A nanobody against an NYN domain-containing protein

The target is an NYN domain-containing protein from a candidate division WOR-3 bacterium.

Target sequence: MYLIDGYNLLYQFEKDLKKEEINEKRERLISLLKDYCEKRKKKGWIFFDVKSIPLALLPQKIQKSEYLKISYTKDADLAIINLLENTKDITKYTVISSDRKICDYAQRRGFKVLNSQKFKNLLIDFLKGISKIE

Starting nanobody, numbered sequentially along the chain: QVQLVESGGGLVQAGGTLKLSCAASGSLSPDRIIAWYRQAPGKQRELVASIILNMGIEYADSVKGRFTISKDNAENTLYLRMNSLKPEDTAVYYCKAFLRERGRFVNYWGQGTQVTVSS

In silico complex, binder last:
């Protein structure tokens, strides 16, 4: 299962996202991840920090499809670290982040880590690959 | 269903500028990839420029710094501004939209517009 640092991944696409654009672009990333996880037959769990979401637009705390779970939490980093602490099976999760704290913790525990920029490139390559199929 | 119509092609001297437009007859939202392709005589169709998830922009190496892709969401129109045109840019230019519709991935192609760059 992928454990995904949501905004860390989103900001790999553009670092200067306007506040009014964040909700739309977050929903587009979620839609892409649903398709990616379904086609790859690999489950994902993405975490978004609620500090950047206007209260009036706050979605349900937990949303899920067959292949993607989405959590909105006060501290996405802490939520991921707690999941890694609560398992001894280092094969259970692949961590998707470029945050040094999360990546260093996961690597010390022996979990597979994939940098958010590399995962973004995998998502882009996925889109390009399926776009060539007619 | 979406129809794509390119315009703005023509004959231009080397070093010149053209602006291509691609008008869409329907909504492009949510879009996955919106792109310009080109095909020169006797060659395979190649990517020129793309907008991915309405966020990321990519260019072919041969056009970086000369061409600019943009999109007007209000008009459902994709643009390609081409500066410093070279004879090797001579091709039919195609607009492409790759969308998710009703649980399926769908490609839409325009009919193409001819760009000819003379020496």
């Amino acid at each position: 299962m992928y454990l995904i640092d949501g905004y860390n991944l989103l900001y790999q696409f553009e670092k200067d996202l306007k506040k009014e654009e964040i909700n739309e672009k977050r929903e587009r990333l979620i839609s892409l991840l649903k398709d990616y996880c379904e086609k790859r037959k690999k489950k994902g769990w993405i975490f978004f920090d609620v500090k950047s979401i206007p209260l009036a637009l706050l979605p349900q705390k937990i949303q899920k499809s067959e292949y993607l779970k989405i959590s909105y939490t006060k501290d996405a980093d802490l939520a991921i670290i707690n999941l890694l602490e609560n398992t001894k099976d280092i094969t259970k999760y692949t961590v998707i982040s470029s945050d040094r704290k999360i990546c260093d913790y996961a690597q010390r525990r022996g979990f597979k880590v994939l940098n958010s920029q590399k995962f973004k490139n995998l998502l882009i390559d996925f889109l390009k690959g399926i776009s060539k199929i007619e | 269903q979406v129809q794509l119509v390119e315009s703005g092609g023509g004959l231009v001297q080397a070093g010149g500028t053209l602006k291509l437009s691609c008008a869409a007859s329907g909504s492009l939202s949510p879009d996955r990839i919106i792109a310009w392709y080109r095909q020169a005589p006797g060659k395979q169709r190649e990517l020129v420029a793309s907008i991915i998830l309405n966020m990321g922009i990519e260019y072919a190496d041969s056009v970086k710094g000369r061409f600019t892709i943009s999109k007007d969401n209000a008009e459902n129109t994709l643009y390609l501004r081409m500066n410093s045109l070279k004879p090797e840019d001579t091709a039919v230019y195609y607009c492409k939209a790759f969308l998710r519709e009703r649980g399926r991935f769908v490609n839409y192609w325009g009919q193409g517009t001819q760009v000819t760059v003379s020496s």

Every structure and binding effect described here was predicted by computation, not measured.

Mutant 1. The starting nanobody, the first parent, received Arg100Ser and Phe105Leu in CDR3. Arg100 had formed a salt bridge with target Asp35, and Phe105 had rested against target Asp35 and Ile130. Predicted binding was far weaker. No reliable pose emerged, so the loss could not be traced to either swap.

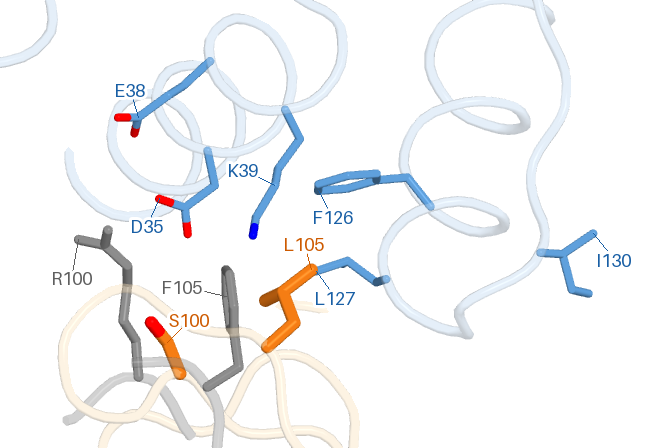
Arg100Ser and Phe105Leu near target Asp35 and Ile130, with old side chains gray, new ones orange and target residues blue. Each close-up shows one of several predicted models, with close polar atoms joined by dashes; some don't hold up in repeat predictions, and the text doesn't count them.

Mutant 2. Phe105Tyr added a hydroxyl to the ring lying against target Asp35 and Ile130. The swap was predicted to boost binding, and this mutant became the parent. Tyr105 kept both contacts and hydrogen-bonded to Asp35. Tyrosine probably suited a spot where a nonpolar side chain and a carboxylate lay side by side.

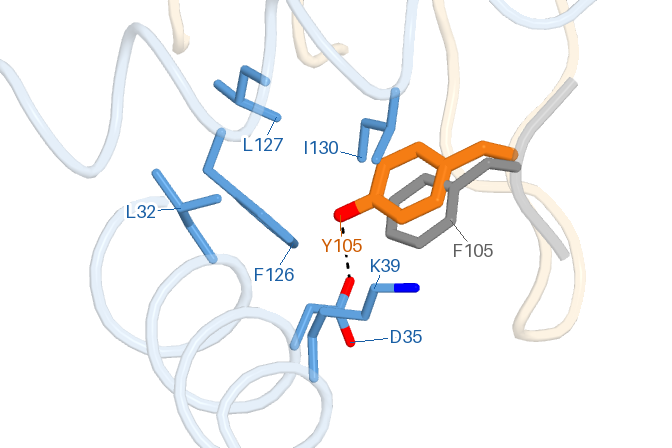
Phe105Tyr beside target Asp35 and Ile130.

Mutant 3. Asp31Ile in CDR1 was combined with Ile52Phe in CDR2. Asp31 had held target Arg28 through a salt bridge and a backbone hydrogen bond, while Ile52 had touched target Ile124. This mutant was expected to be a weaker binder. Ile31 retained only the backbone bond, and Phe52 reached target Lys128 as well as Ile124, while binder Ile33 lost its contact with Lys128. These mixed changes did not single out a cause.

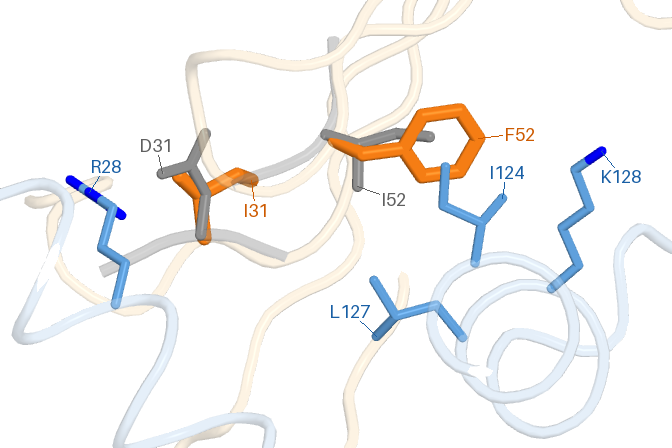
Asp31Ile and Ile52Phe with target Arg28, Ile124 and Lys128.

Mutant 4. Lys96Asp and Arg100Asn replaced two basic CDR3 residues. Lys96 had donated a hydrogen bond to the backbone of target Ser131, and Arg100 had paired with target Asp35. The swaps were predicted to destabilize the complex severely. The nanobody could not be placed with confidence, but removing positive charge near Asp35 was a plausible contributor.

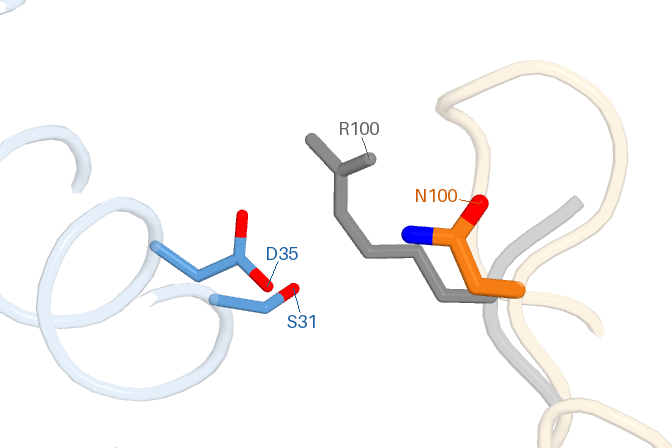
Arg100Asn near target Ser31 and Asp35.

Mutant 5. Glu58Ile changed a CDR2 residue that had formed a salt bridge with target Lys128. It was predicted to diminish binding. Ile58 only grazed the lysine, and binder Ile33 lost contact with it too. With no other swap present, the result suggested that the charge pair was worth more than a hydrophobic side chain here.

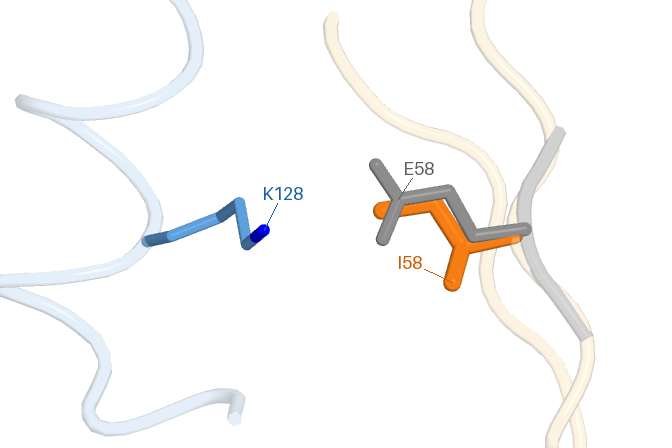
Glu58Ile beside target Lys128, with the old binder superimposed on the new pose.

Mutant 6. Arg32Asn in CDR1 accompanied Arg100Leu. Both arginines had made salt bridges to target Asp35, and Arg32 had also hydrogen-bonded to target Ser31 and leaned on target Leu127. Predicted binding was much weaker. Asn32 kept just the Leu127 contact, and Leu100 scarcely reached the target. Leaving Asp35 without either positive partner probably explained much of the loss.

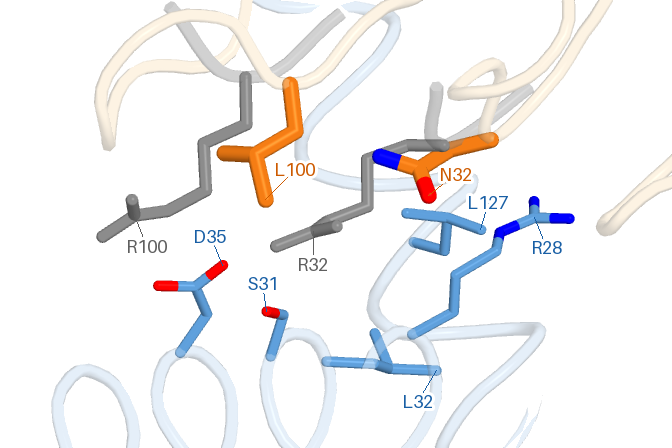
Arg32Asn and Arg100Leu around target Ser31, Asp35 and Leu127.

Mutant 7. Ile52Met was paired with Asn107Ser in CDR3. Ile52 had touched target Ile124, and Asn107 had hydrogen-bonded to the target backbone at Ser131 and Ile133. Together they were predicted to be very harmful. Met52 added a contact with target Lys128, but Ser107 made neither hydrogen bond, perhaps because it was too short. Binder Asp31 also let go of target Arg28, so the disturbance was not merely local.

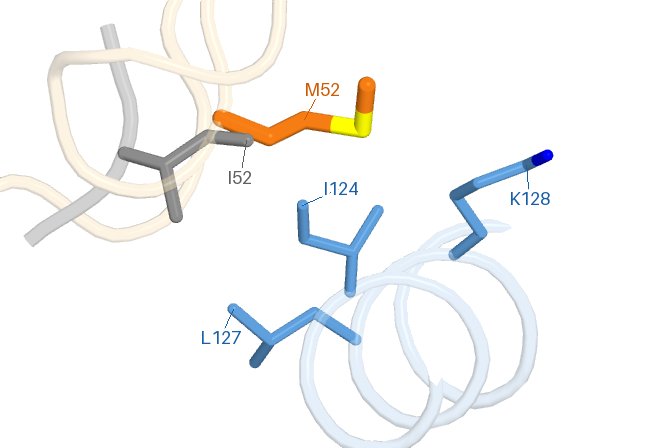
Ile52Met near target Ile124, Leu127 and Lys128.

Mutant 8. Leu53Gln in CDR2 came with Phe98Gly in CDR3. Leu53 had nestled against target Phe13 and Leu32, and Phe98 against target Ile130 and Ser131. The mutant was expected to be a far weaker binder. It yielded no dependable pose, conceivably because two hydrophobic supports had been removed at once.

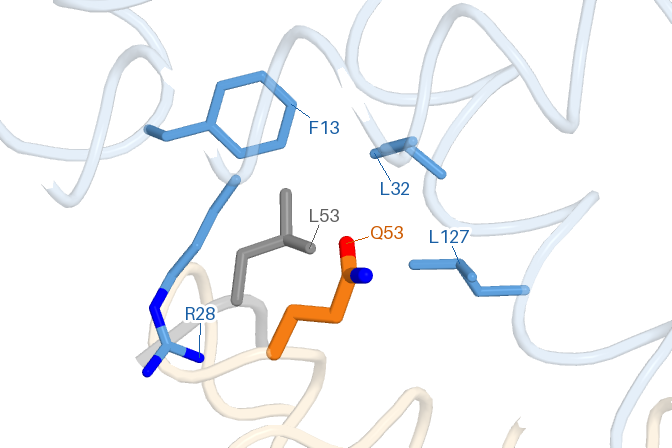
Leu53Gln among target Phe13, Leu32 and Leu127.

Mutant 9. Ile52Phe and Gly56Val enlarged two CDR2 residues. Ile52 had contacted target Ile124, whereas Gly56 had hardly touched target Phe13. The pair was predicted to stabilize the complex, and the mutant became the parent. Phe52 spanned target Ile124 and Lys128, and Val56 met target Phe13 and Lys120. The added nonpolar bulk probably covered these helical residues more fully, although neither swap was tested alone.

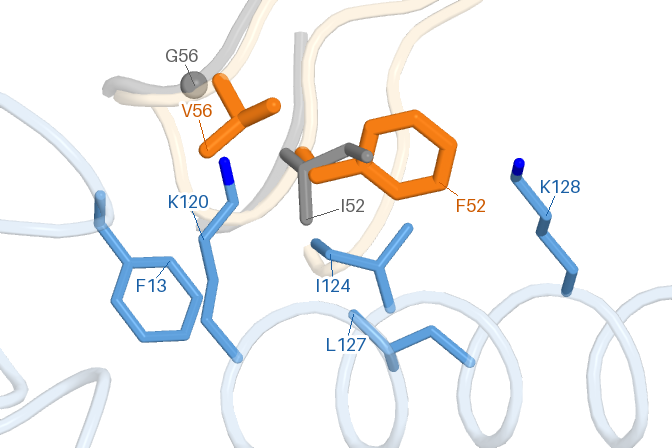
Ile52Phe and Gly56Val with target Phe13, Lys120, Ile124 and Lys128.

Mutant 10. Arg32Asn was joined by Asn107Asp. Arg32 had engaged target Ser31, Asp35 and Leu127, and Asn107 had bonded to the backbone of target Ser131. The combination was predicted to diminish binding sharply. No trustworthy pose was obtained. Chemically, asparagine could not form a salt bridge, and a charged aspartate could not donate a hydrogen bond to a backbone carbonyl, so either swap may have mattered.

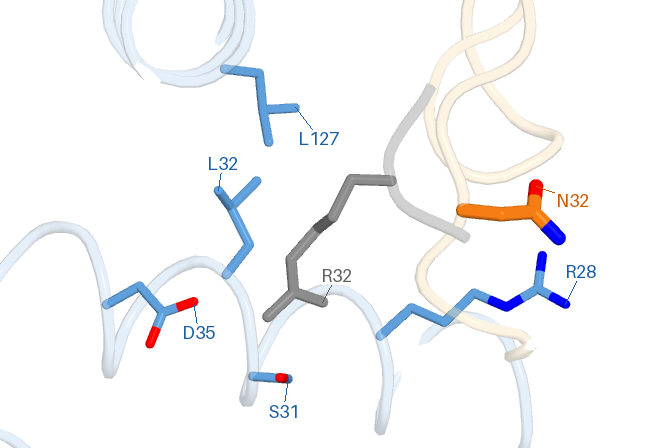
Arg32Asn near target Ser31, Asp35 and Leu127.

Mutant 11. Arg32Tyr replaced the same arginine, with its bonds to target Ser31 and Asp35, while Val106Lys changed a CDR3 residue with no steady target contact. Predicted binding was about the same, and the parent was retained. Tyr32 hydrogen-bonded to target Ser31, Asp35 and the Leu32 backbone, and its ring lay against target Leu32, Leu127 and Ile130. Lys106 merely brushed target Glu134. The tyrosine's broader contacts may have offset the lost salt bridge.

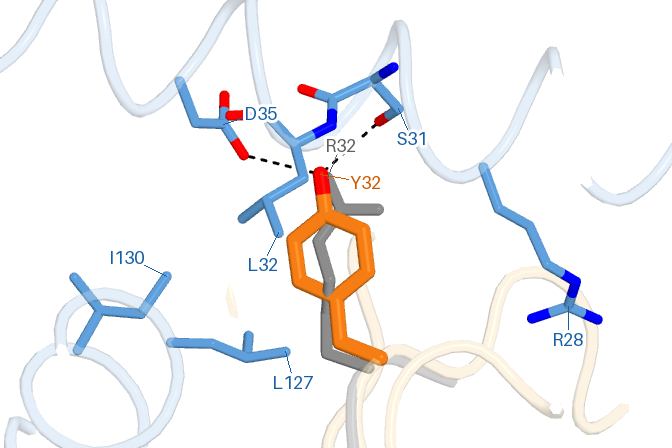
Arg32Tyr among target Ser31, Leu32, Asp35, Leu127 and Ile130.

Mutant 12. Glu101Lys reversed the charge of a CDR3 residue that had made no lasting contact with the target. The swap was predicted to be harmless but no help, so the parent stayed. Lys101 also remained clear of the target, which probably explained why its charge mattered little.

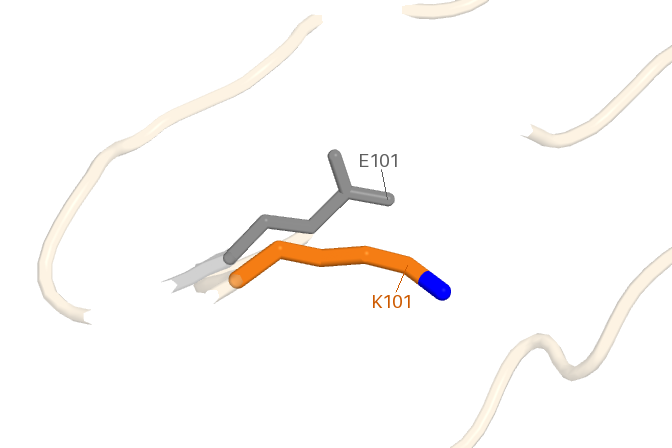
Glu101Lys, with no target residue close enough to be drawn.

Mutant 13. Phe52Ile and Leu53Gly shrank adjacent CDR2 residues. Phe52 had covered target Ile124 and Lys128, and Leu53 had fitted among target Phe13, Leu32 and Leu127. They were predicted to destabilize the complex greatly. Ile52 kept that position's contacts and added Leu127, but Gly53 was left with a faint touch on Leu127, and binder Asp31 lost target Arg28. Since earlier parents had carried Ile52, the missing leucine was the likelier cause.

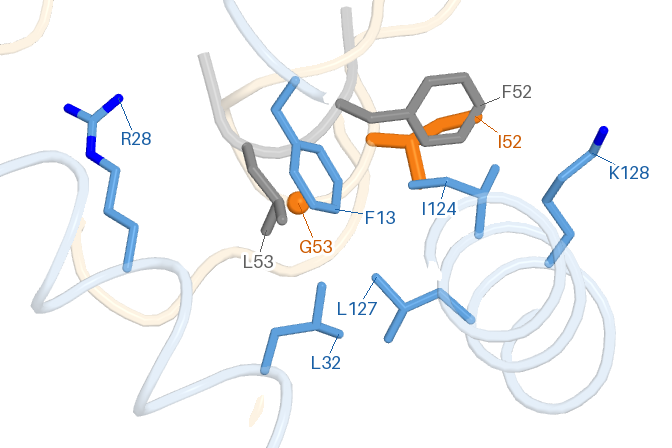
Phe52Ile and Leu53Gly with target Phe13, Leu32, Ile124, Leu127 and Lys128.

Mutant 14. Leu53Asp alone altered the residue seated among target Phe13, Leu32 and Leu127. It was predicted to be highly harmful. Asp53 lost all three contacts and lay near the like charge of target Glu14. Together with the glutamine and glycine mutants, this implied that the site needed a hydrophobic side chain to fill it.

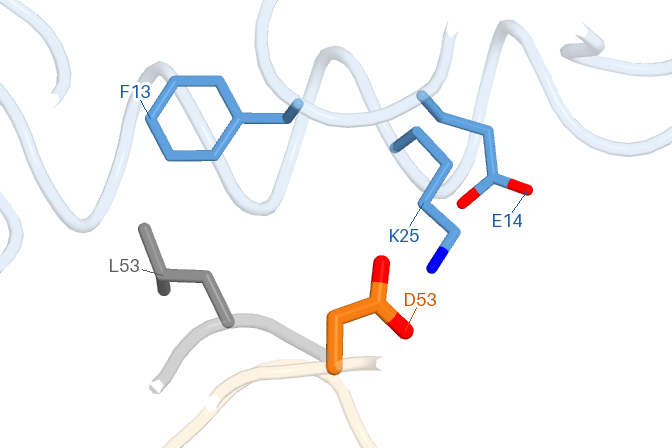
Leu53Asp near target Phe13, Glu14 and Lys25, with the old binder superimposed on the new pose.

Mutant 15. Phe98Trp and Tyr105Phe changed two CDR3 rings. Phe98 had lain on target Ile130 and Ser131, and Tyr105 had touched Ile130 and hydrogen-bonded to target Asp35. A much weaker binder was expected from this pair. Trp98 gained target Leu127, but Phe105 lost Asp35, and binder Asn107 lost its bond to Ser131. Mutant 2 suggested that the missing hydroxyl accounted for part of the loss, and the bulkier tryptophan may have added to it.

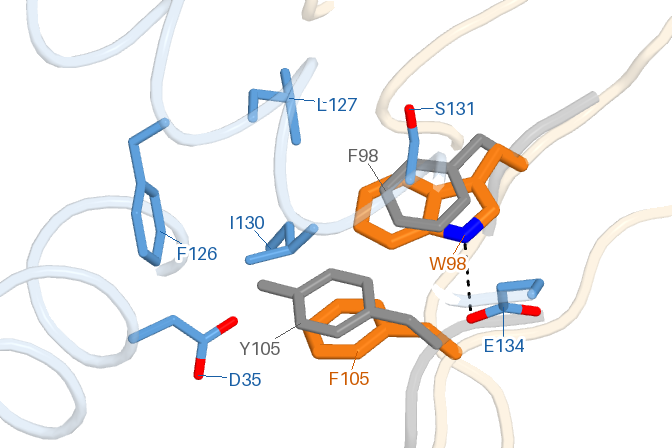
Phe98Trp and Tyr105Phe with target Asp35, Leu127, Ile130 and Ser131.

Mutant 16. Leu28Phe and Asp31Ile both lay in CDR1. Binder Leu28 had made no steady target contact, while Asp31 had formed a salt bridge and a backbone hydrogen bond with target Arg28. Predicted binding was stronger, and the swaps were kept. Phe28 stayed off the target, Ile31 preserved only the backbone bond, and binder Phe98 gained target Leu127. The contacts did not explain the gain. Asp31Ile and Ile52Phe had fared differently in mutant 3, so their effect apparently depended on the surrounding sequence.

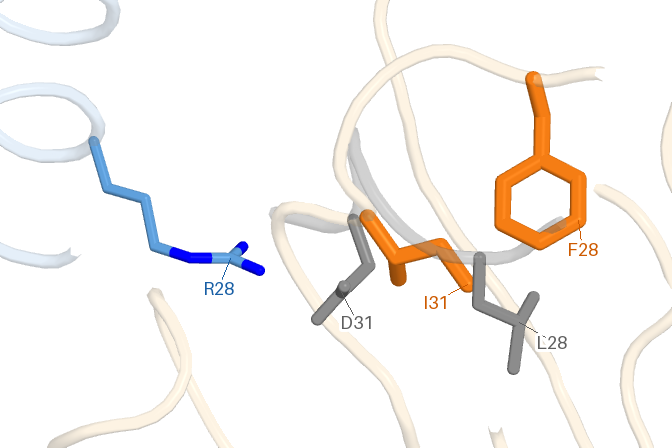
Leu28Phe and Asp31Ile, shown with target Arg28.

Mutant 16 was the best design overall, carrying Leu28Phe, Asp31Ile, Ile52Phe, Gly56Val and Phe105Tyr. Its interface was modelled with confidence, and it was expected to be a far stronger binder than the starting nanobody.

Final sequence: QVQLVESGGGLVQAGGTLKLSCAASGSFSPIRIIAWYRQAPGKQRELVASIFLNMVIEYADSVKGRFTISKDNAENTLYLRMNSLKPEDTAVYYCKAFLRERGRYVNYWGQGTQVTVSS

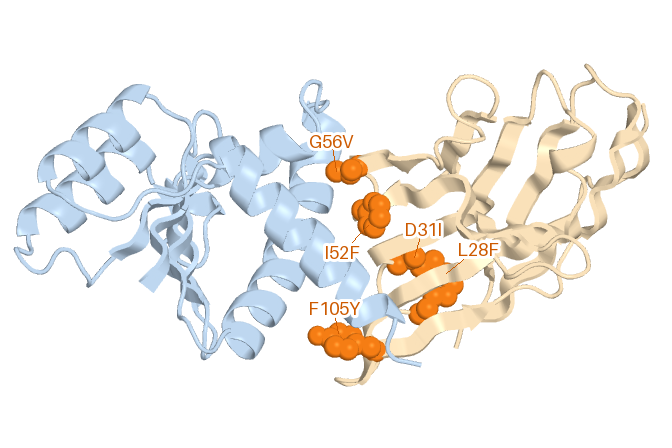
The final complex, with the target pale blue, the binder pale orange and side chains that differ from the start as orange spheres.

The predictions favored a binder that covered the target's hydrophobic helical surface and paired with the charges beside it. In CDR2, they favored leucine at position 53, against target Phe13, Leu32 and Leu127, and glutamate at 58, opposite target Lys128. Phe52 and Val56 were favored as a pair, over target Ile124 and Phe13. Target Asp35 was best served by binder Arg100, the hydroxyl of Tyr105, and either arginine or tyrosine at position 32. Binder Phe98 on target Ile130 and Asn107 on the target Ser131 backbone also seemed worth keeping, although they, like Arg32 and Arg100, were changed only alongside other swaps.

The predictions argued against a polar, acidic or absent side chain at binder position 53, a hydrophobic one at 58, and stripping Asp35 of its partners. They showed little preference for the charge at binder position 101, and the salt bridge to target Arg28 proved dispensable in the final model.